The target is fluoroacetyl-CoA thioesterase from Eubacteriales.

Target sequence: MLKTGIKGFRELMVTGENTASALGSGRLCVLATPALAGLVERTCWESVEPLLEEGETTVGTALAIKHLAPTPVGMKVWCESRLVQADGRRMVFQAEVFDESGKIGEGEHERFLVRAERFQQKADAKGNLQQGKEQEING

Starting minibinder sequence: QSASELKRLSLRDPEARRIVREIMEHFRISFDPEDVEDVALYRAGKNEYALVIRFRNGDIVVYGYEDLSARRQ

Predicted complex (target, then binder):
């Protein structure tokens, strides 16, 4: 059973590969909003993953981000998350993101606890149904 | 069959202790050892780690870390 108050921390370097121009989310060479979102999600799920039972993981179901300030290439950004709600299989996190000049973003993120193999198999079954439609063999 | 499950590392291993020290220095982690119940290091992937600190008051903090020193090899 996960306990609310779990904190997570993770860092990201802004590079030419995660700018808005590089990811197609804008024209400027600053940290892309989708890269900020990815950092928040990664921080959240990694903060609980080591605490789960074998065979369990979490999947993201909602992510809301405010990108409050730009960060140029060559600067580090870091994220702090906190598990604020854990109801059955549902988890809600709050997160803040900073660079050396101050707060640059915040987020709220929802995840669900799942059985990893079973969840993956259900997802794959959607693809198998499309592939599993047998073509009639003429002959 | 690729397993992505975290593997807990032994802190008897000098390499694991080096990584813990690097994580603590990187995030400027400071705590009174008397407040800590457990410290665990997990391998999350190639050069990827999670440091878990459990405090006696029930608080838990997890640091995600990439060890960049291995990329210079």
């Amino acid at each position: 059973m996960l306990k609310t108050g779990i904190k997570g921390f993770r860092e990201l370097m802004v590079t030419g590969e995660n700018t808005a121009s590089a990811l197609g989310s804008g024209r400027l060479c600053v940290l892309a909003t989708p890269a900020l979102a990815g950092l928040v999600e990664r921080t959240c799920w990694e903060s609980v993953e080591p605490l789960l039972e074998e065979g369990e993981t979490t999947v993201g179901t909602a992510l809301a981000i405010k990108h409050l300030a730009p960060t140029p290439v060559g600067m580090k950004v870091w994220c702090e998350s906190r598990l604020v709600q854990a109801d059955g299989r549902r988890m809600v996190f709050q997160a803040e993101v900073f660079d050396e000049s101050g707060k640059i973003g915040e987020g709220e993120h929802e995840r669900f606890l799942v059985r990893a193999e079973r969840f993956q198999q259900k997802a794959d079954a959607k693809g198998n149904l499309q592939q599993g439609k047998e073509q009639e063999i003429n002959g | 069959q690729s397993a992505s499950e975290l593997k807990r590392l032994s802190l008897r291993d000098p390499e694991a202790r080096r990584i813990v020290r690097e994580i603590m220095e990187h995030f400027r982690i400071s705590f009174d050892p008397e407040d800590v119940e457990d410290v665990a290091l997990y391998r999350a992937g190639k050069n990827e780690y999670a440091l878990v600190i459990r405090f006696r008051n029930g608080d838990i903090v997890v640091y995600g870390y990439e060890d960049l020193s291995a990329r210079r090899q």

All structures and changes in binding described here are computed predictions, not laboratory measurements.

## Step 1: Two valines

What does V52F + V62E do to the starting binder, our first baseline? It is predicted to weaken binding sharply. Binder V52, on strand 2, rests against target P50, while V62, on strand 3, touches target S47 and forms backbone hydrogen bonds with K7 and F9. Added bulk or charge may disrupt this fit, but the variant cannot be placed reliably. The baseline stays.

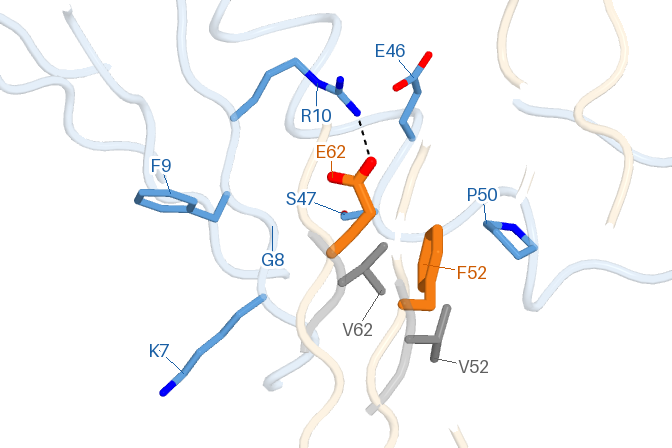
V52F + V62E near target K7, F9, S47 and P50, with old side chains gray, new ones orange and target residues blue. Throughout, dashed lines are the polar contacts of just the one model drawn; only those that persist from model to model count as bonds in the text.

## Step 2: An acid and a loop

How does E48Q + N57W fare? Predicted binding falls steeply, and both swaps are dropped. Binder E48, on strand 2, forms salt bridges with target R10 and R42, which neutral glutamine cannot make; loop residue N57 only grazes target K3. Lost charge pairing is a plausible cause, though no dependable structure confirms it.

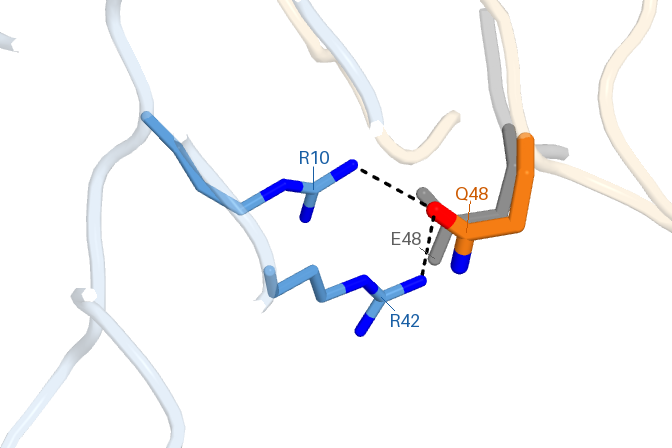
E48Q beside target R10 and R42.

## Step 3: Neighboring glutamines

What about N57Q + G58Q? The pair is predicted to weaken binding and is set aside. Binder position 57 loses its faint contact with target K3. On strand 3, Q58 hydrogen-bonds to that lysine, as the G58 backbone did, so the contacts leave the decline largely unexplained.

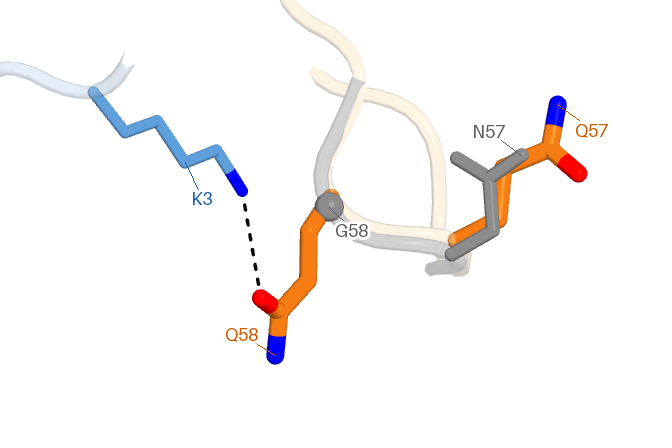
N57Q + G58Q beside target K3.

## Step 4: Charge and polarity

What follows from E48R + V62Q? Modelled binding becomes far weaker, leaving the baseline unchanged. Arginine reverses the charge that paired with target R10 and R42, and glutamine puts a longer, polar group where valine met target S47. Either could be responsible, and the bound arrangement is uncertain.

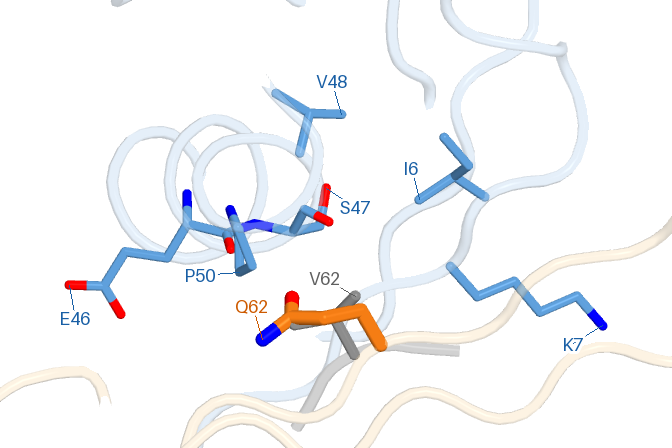
V62Q near target K7, E46, S47 and P50.

## Step 5: Helix and strand

Does F27H + V62I change anything? It is predicted to weaken binding greatly and is discarded. Binder F27, on helix 1, only brushed target F9, and isoleucine adds just one carbon at position 62, yet no trustworthy complex emerges. Space beside target S47 may be tight, although histidine could also contribute.

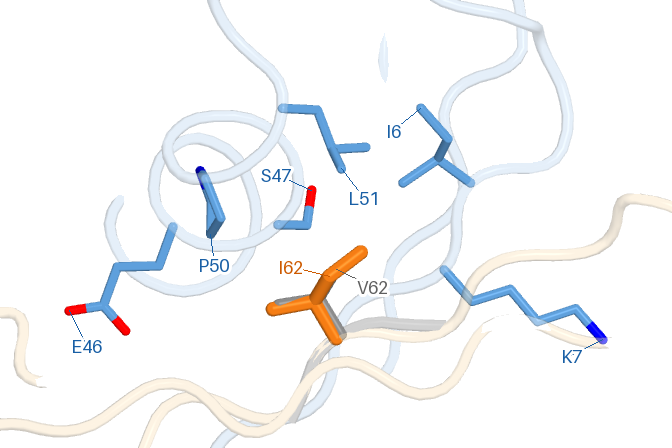
V62I near target I6, S47, P50 and L51.

## Step 6: Along strand 3

Where does I60L + G64Y lead? To much weaker predicted binding, so neither swap stays. Binder I60 nestles against target I6 and L51 and pairs with the K7 backbone. The backbone of binder G64 hydrogen-bonds to target F9 and R10. Altered branching or a bulky ring might disturb this strand pairing, but the variant has no reliable placement.

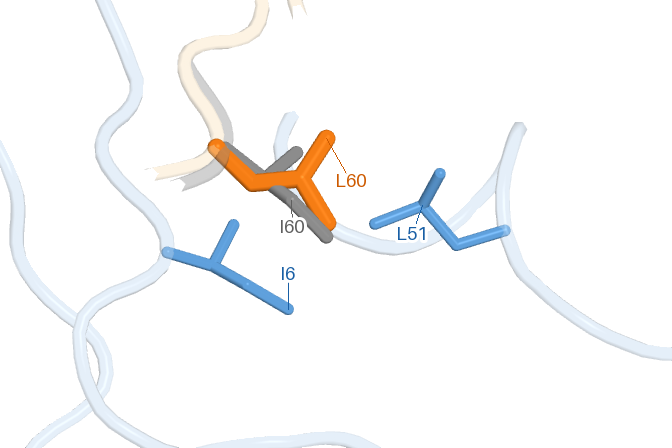
I60L beside target I6 and L51.

## Step 7: Charges on strand 2

What happens with E48R + R54V? Binding is predicted to weaken, and the baseline holds. Binder R48 finds a salt bridge with target E46 but sits near the positive R10 and R42, where repulsion probably replaces attraction. Binder position 54 also loses a marginal contact with target L51. The milder decline than in step 4 suggests that V62Q mattered there.

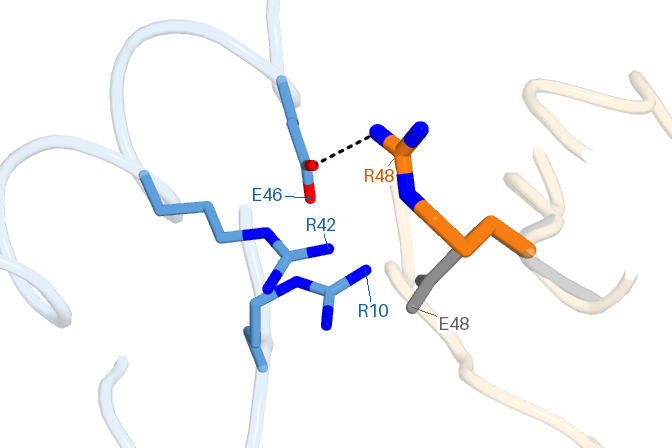
E48R among target R10, R42 and E46.

## Step 8: Lysine and proline

How does Y42K + G64P compare? It brings a large predicted loss of binding and is not kept. Binder Y42, on strand 1, lay against target P50, and lysine lacks its flat ring. Proline removes the backbone NH at position 64, which may upset pairing with target F9. The modelled complex is too uncertain to check either idea.

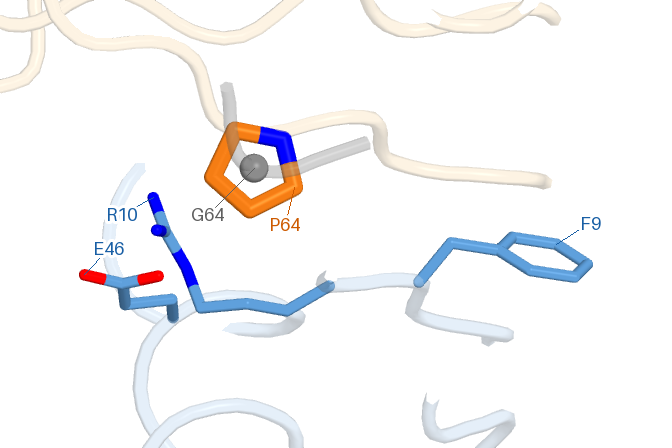
G64P near target F9, R10 and E46.

## Step 9: Larger side chains

What comes of V52I + V62Y? Predicted binding drops heavily, so the valines remain. Both swaps enlarge side chains already touching the target, at P50 and S47 respectively. Crowding is a reasonable guess, with no credible bound structure to test it.

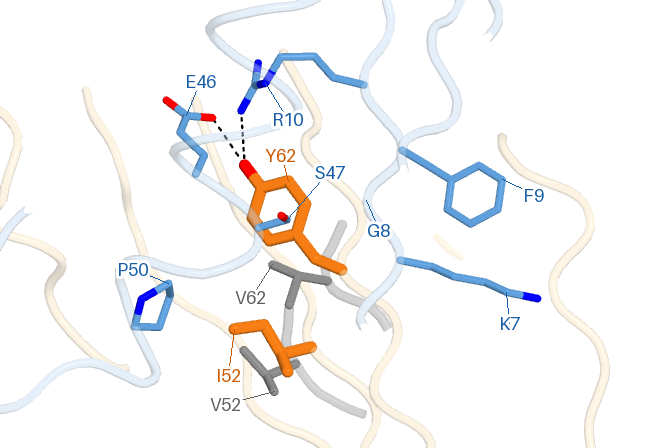
V52I + V62Y near target F9, S47 and P50.

## Step 10: Glutamate and leucine

What does F27E + A50L do? It is predicted to strengthen binding and becomes the baseline. On strand 2, binder A50 scarcely reached target P50, whereas L50 lies against both E46 and P50. Binder E27 trades a faint contact with target F9 for a place near the similarly charged E11. Leucine's added packing probably outweighs that repulsion, though neither swap is tested alone.

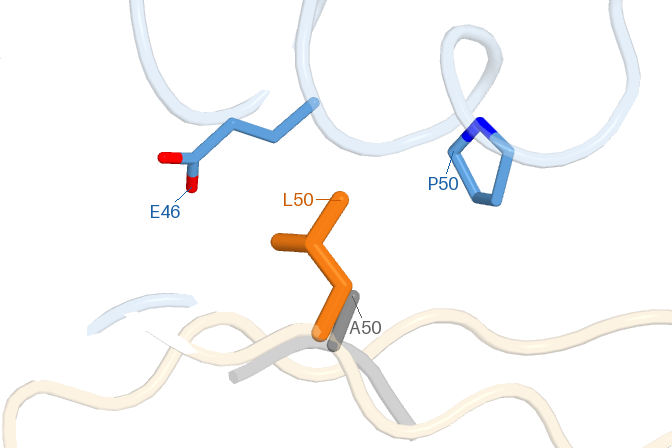
A50L beside target E46 and P50.

## Step 11: Two methionines

How does this baseline respond to V62M + Y63M? Its predicted binding weakens severely, and the pair is dropped. Flexible chains replace the compact valine beside target S47 and the aromatic ring against target F9. They may support strand 3 less well, but where this variant sits is unclear.

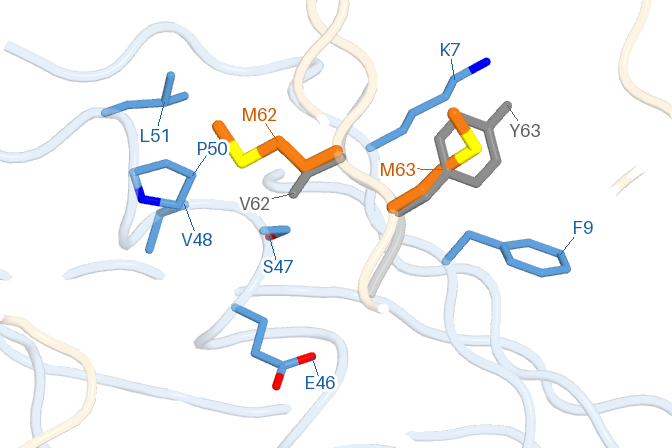
V62M + Y63M laid onto the earlier design's pose, near target K7, F9 and S47.

## Step 12: Histidine and glutamate

And L50H + Y65E? Binding is expected to be far weaker, so the baseline stands. Binder H50 still meets target E46 and P50, and position 65, on strand 3, still skims target R10. The contacts do not explain the loss; perhaps polar histidine suits the proline surface less than leucine does.

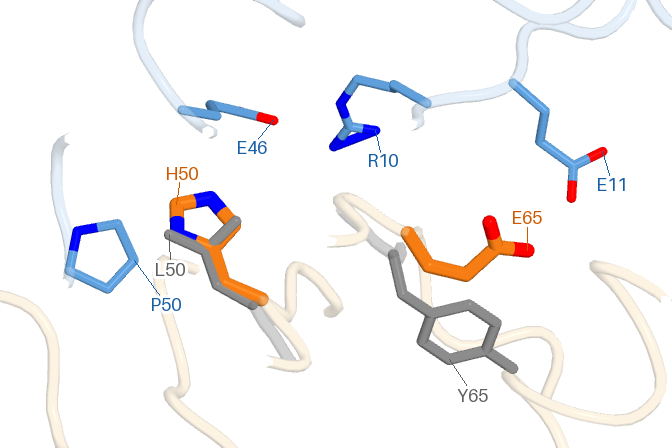
L50H + Y65E near target R10, E46 and P50.

## Step 13: Tryptophan and glutamate

What is the effect of E27W + V61E? The pair is predicted to strengthen binding and joins the baseline. Binder W27 removes the like charge near target E11 and spreads across F9, R10, E11 and W78. On strand 3, E61 touches target F9 where V61 touched target K7. The broad tryptophan ring seems the likelier contributor, but the swaps are not separated.

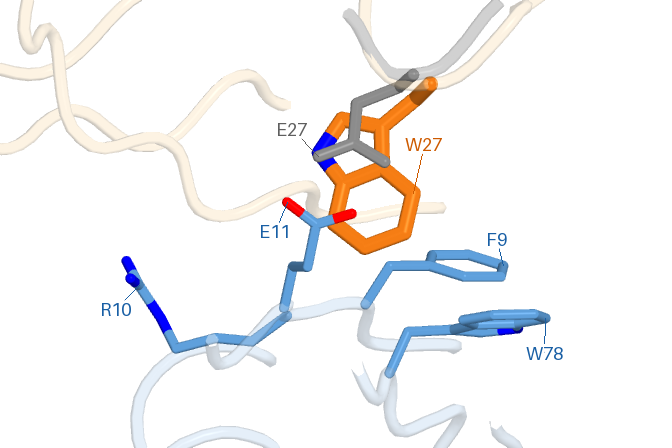
E27W among target F9, R10, E11 and W78.

## Step 14: Asparagine and proline

How does W27N + G64P turn out? Computed binding is much weaker, and neither swap is retained. Binder N27 holds none of tryptophan's contacts steadily. P64 presses against target F9 and R10 but lacks glycine's backbone hydrogen bond to F9. Both losses plausibly matter.

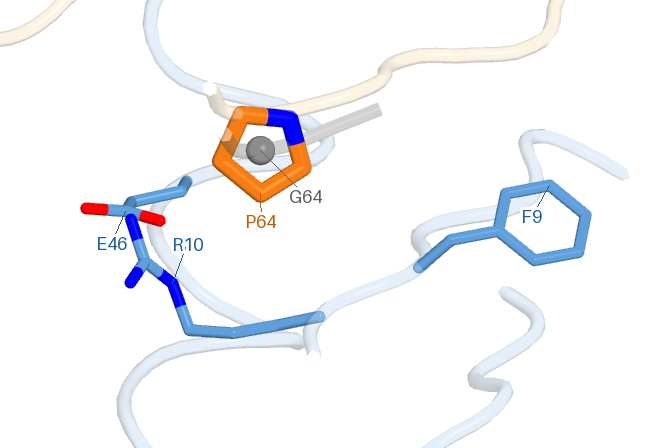
G64P beside target F9, R10 and E46.

## Step 15: Threonine and proline

What does V62T + G64P bring? A steep fall in predicted binding, with no change of baseline. Binder T62, shaped like valine, keeps its contacts and adds a hydrogen bond to the target S47 backbone. However, P64 again loses the bond to target F9, and binder W27 parts from target W78. Threonine itself may therefore be tolerated.

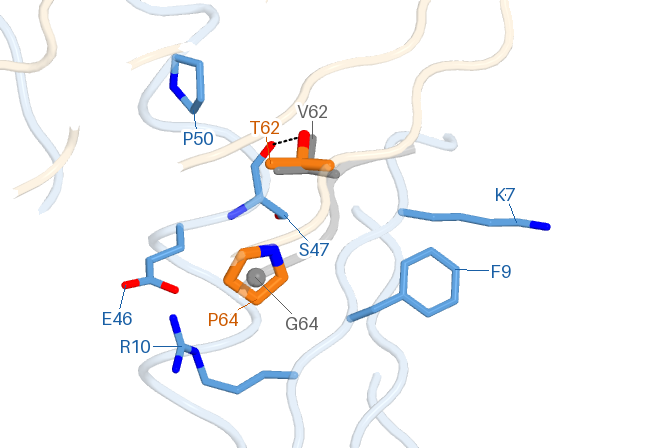
V62T + G64P near target K7, F9, R10 and S47.

## Step 16: Alanine and proline

What about V52A + G64P? It is predicted to weaken binding greatly and is set aside. Binder A52 no longer reaches target P50 consistently, P64 forfeits the backbone bond to target F9, and W27 loses target W78. Every G64P variant fares badly, which implicates proline without isolating it.

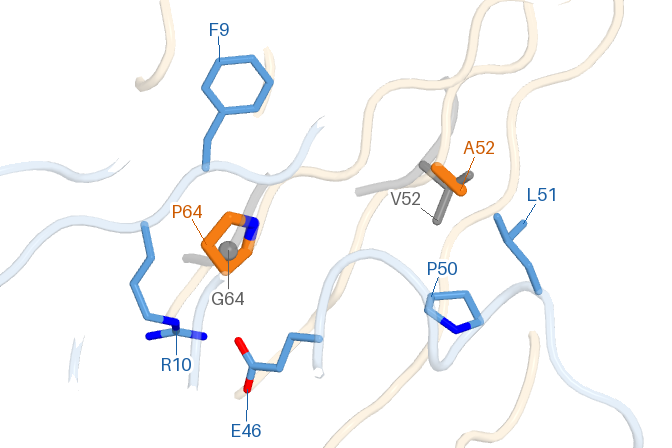
V52A + G64P near target F9, R10 and P50.

## Step 17: Aromatic rings

How does L6W + W27F perform? Predicted binding weakens, so the baseline remains. In a binder loop, W6 keeps leucine's contacts with target E49 and P50 and adds W45. Binder F27 retains target F9 and R10 but loses E11 and W78, while binder H26 gains packing against E11. The additions apparently fail to offset the smaller ring.

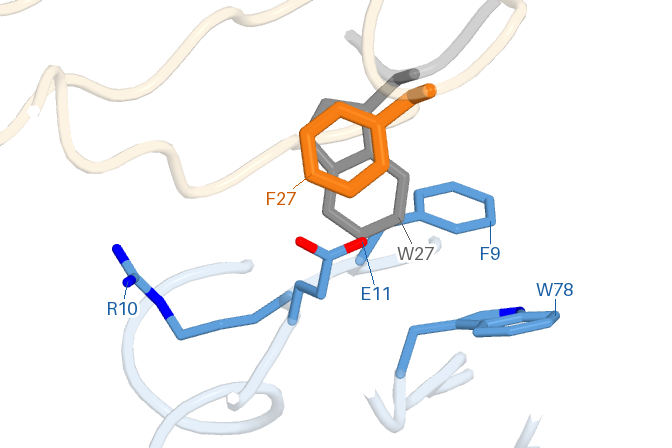
W27F among target F9, R10, E11 and W78.

## What this target wants

The best design comes from step 13. It carries F27W + A50L + V61E relative to the start and is predicted to bind far more strongly.

Final sequence: QSASELKRLSLRDPEARRIVREIMEHWRISFDPEDVEDVALYRAGKNEYLLVIRFRNGDIEVYGYEDLSARRQ

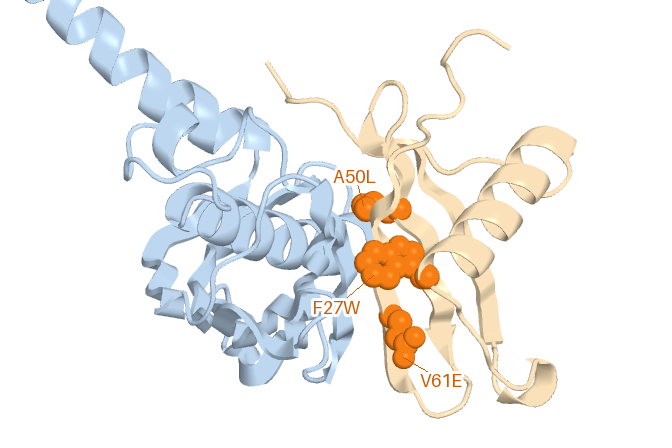
The final complex, with the target pale blue, the binder pale orange and side chains that differ from the start as orange spheres.

The predictions favor a binder strand whose I60, V62 and G64 pair with the backbone of target K7 and F9. Compact valine at 62 and glycine at 64 appear safest. Target F9 also receives binder E61, Y63 and the broad ring of W27, which extends to target W78, while binder H26 hydrogen-bonds to target E11.

Around target P50, they favor hydrophobic or aromatic side chains: binder L6, Y42, L50 and V52. An acid at binder position 48 complements target R10 and R42.

They disfavor proline or tyrosine at binder position 64, larger side chains at 62, loss of the negative charge at 48, and smaller replacements for W27. Because every step combines two swaps, these preferences for individual positions remain inferences.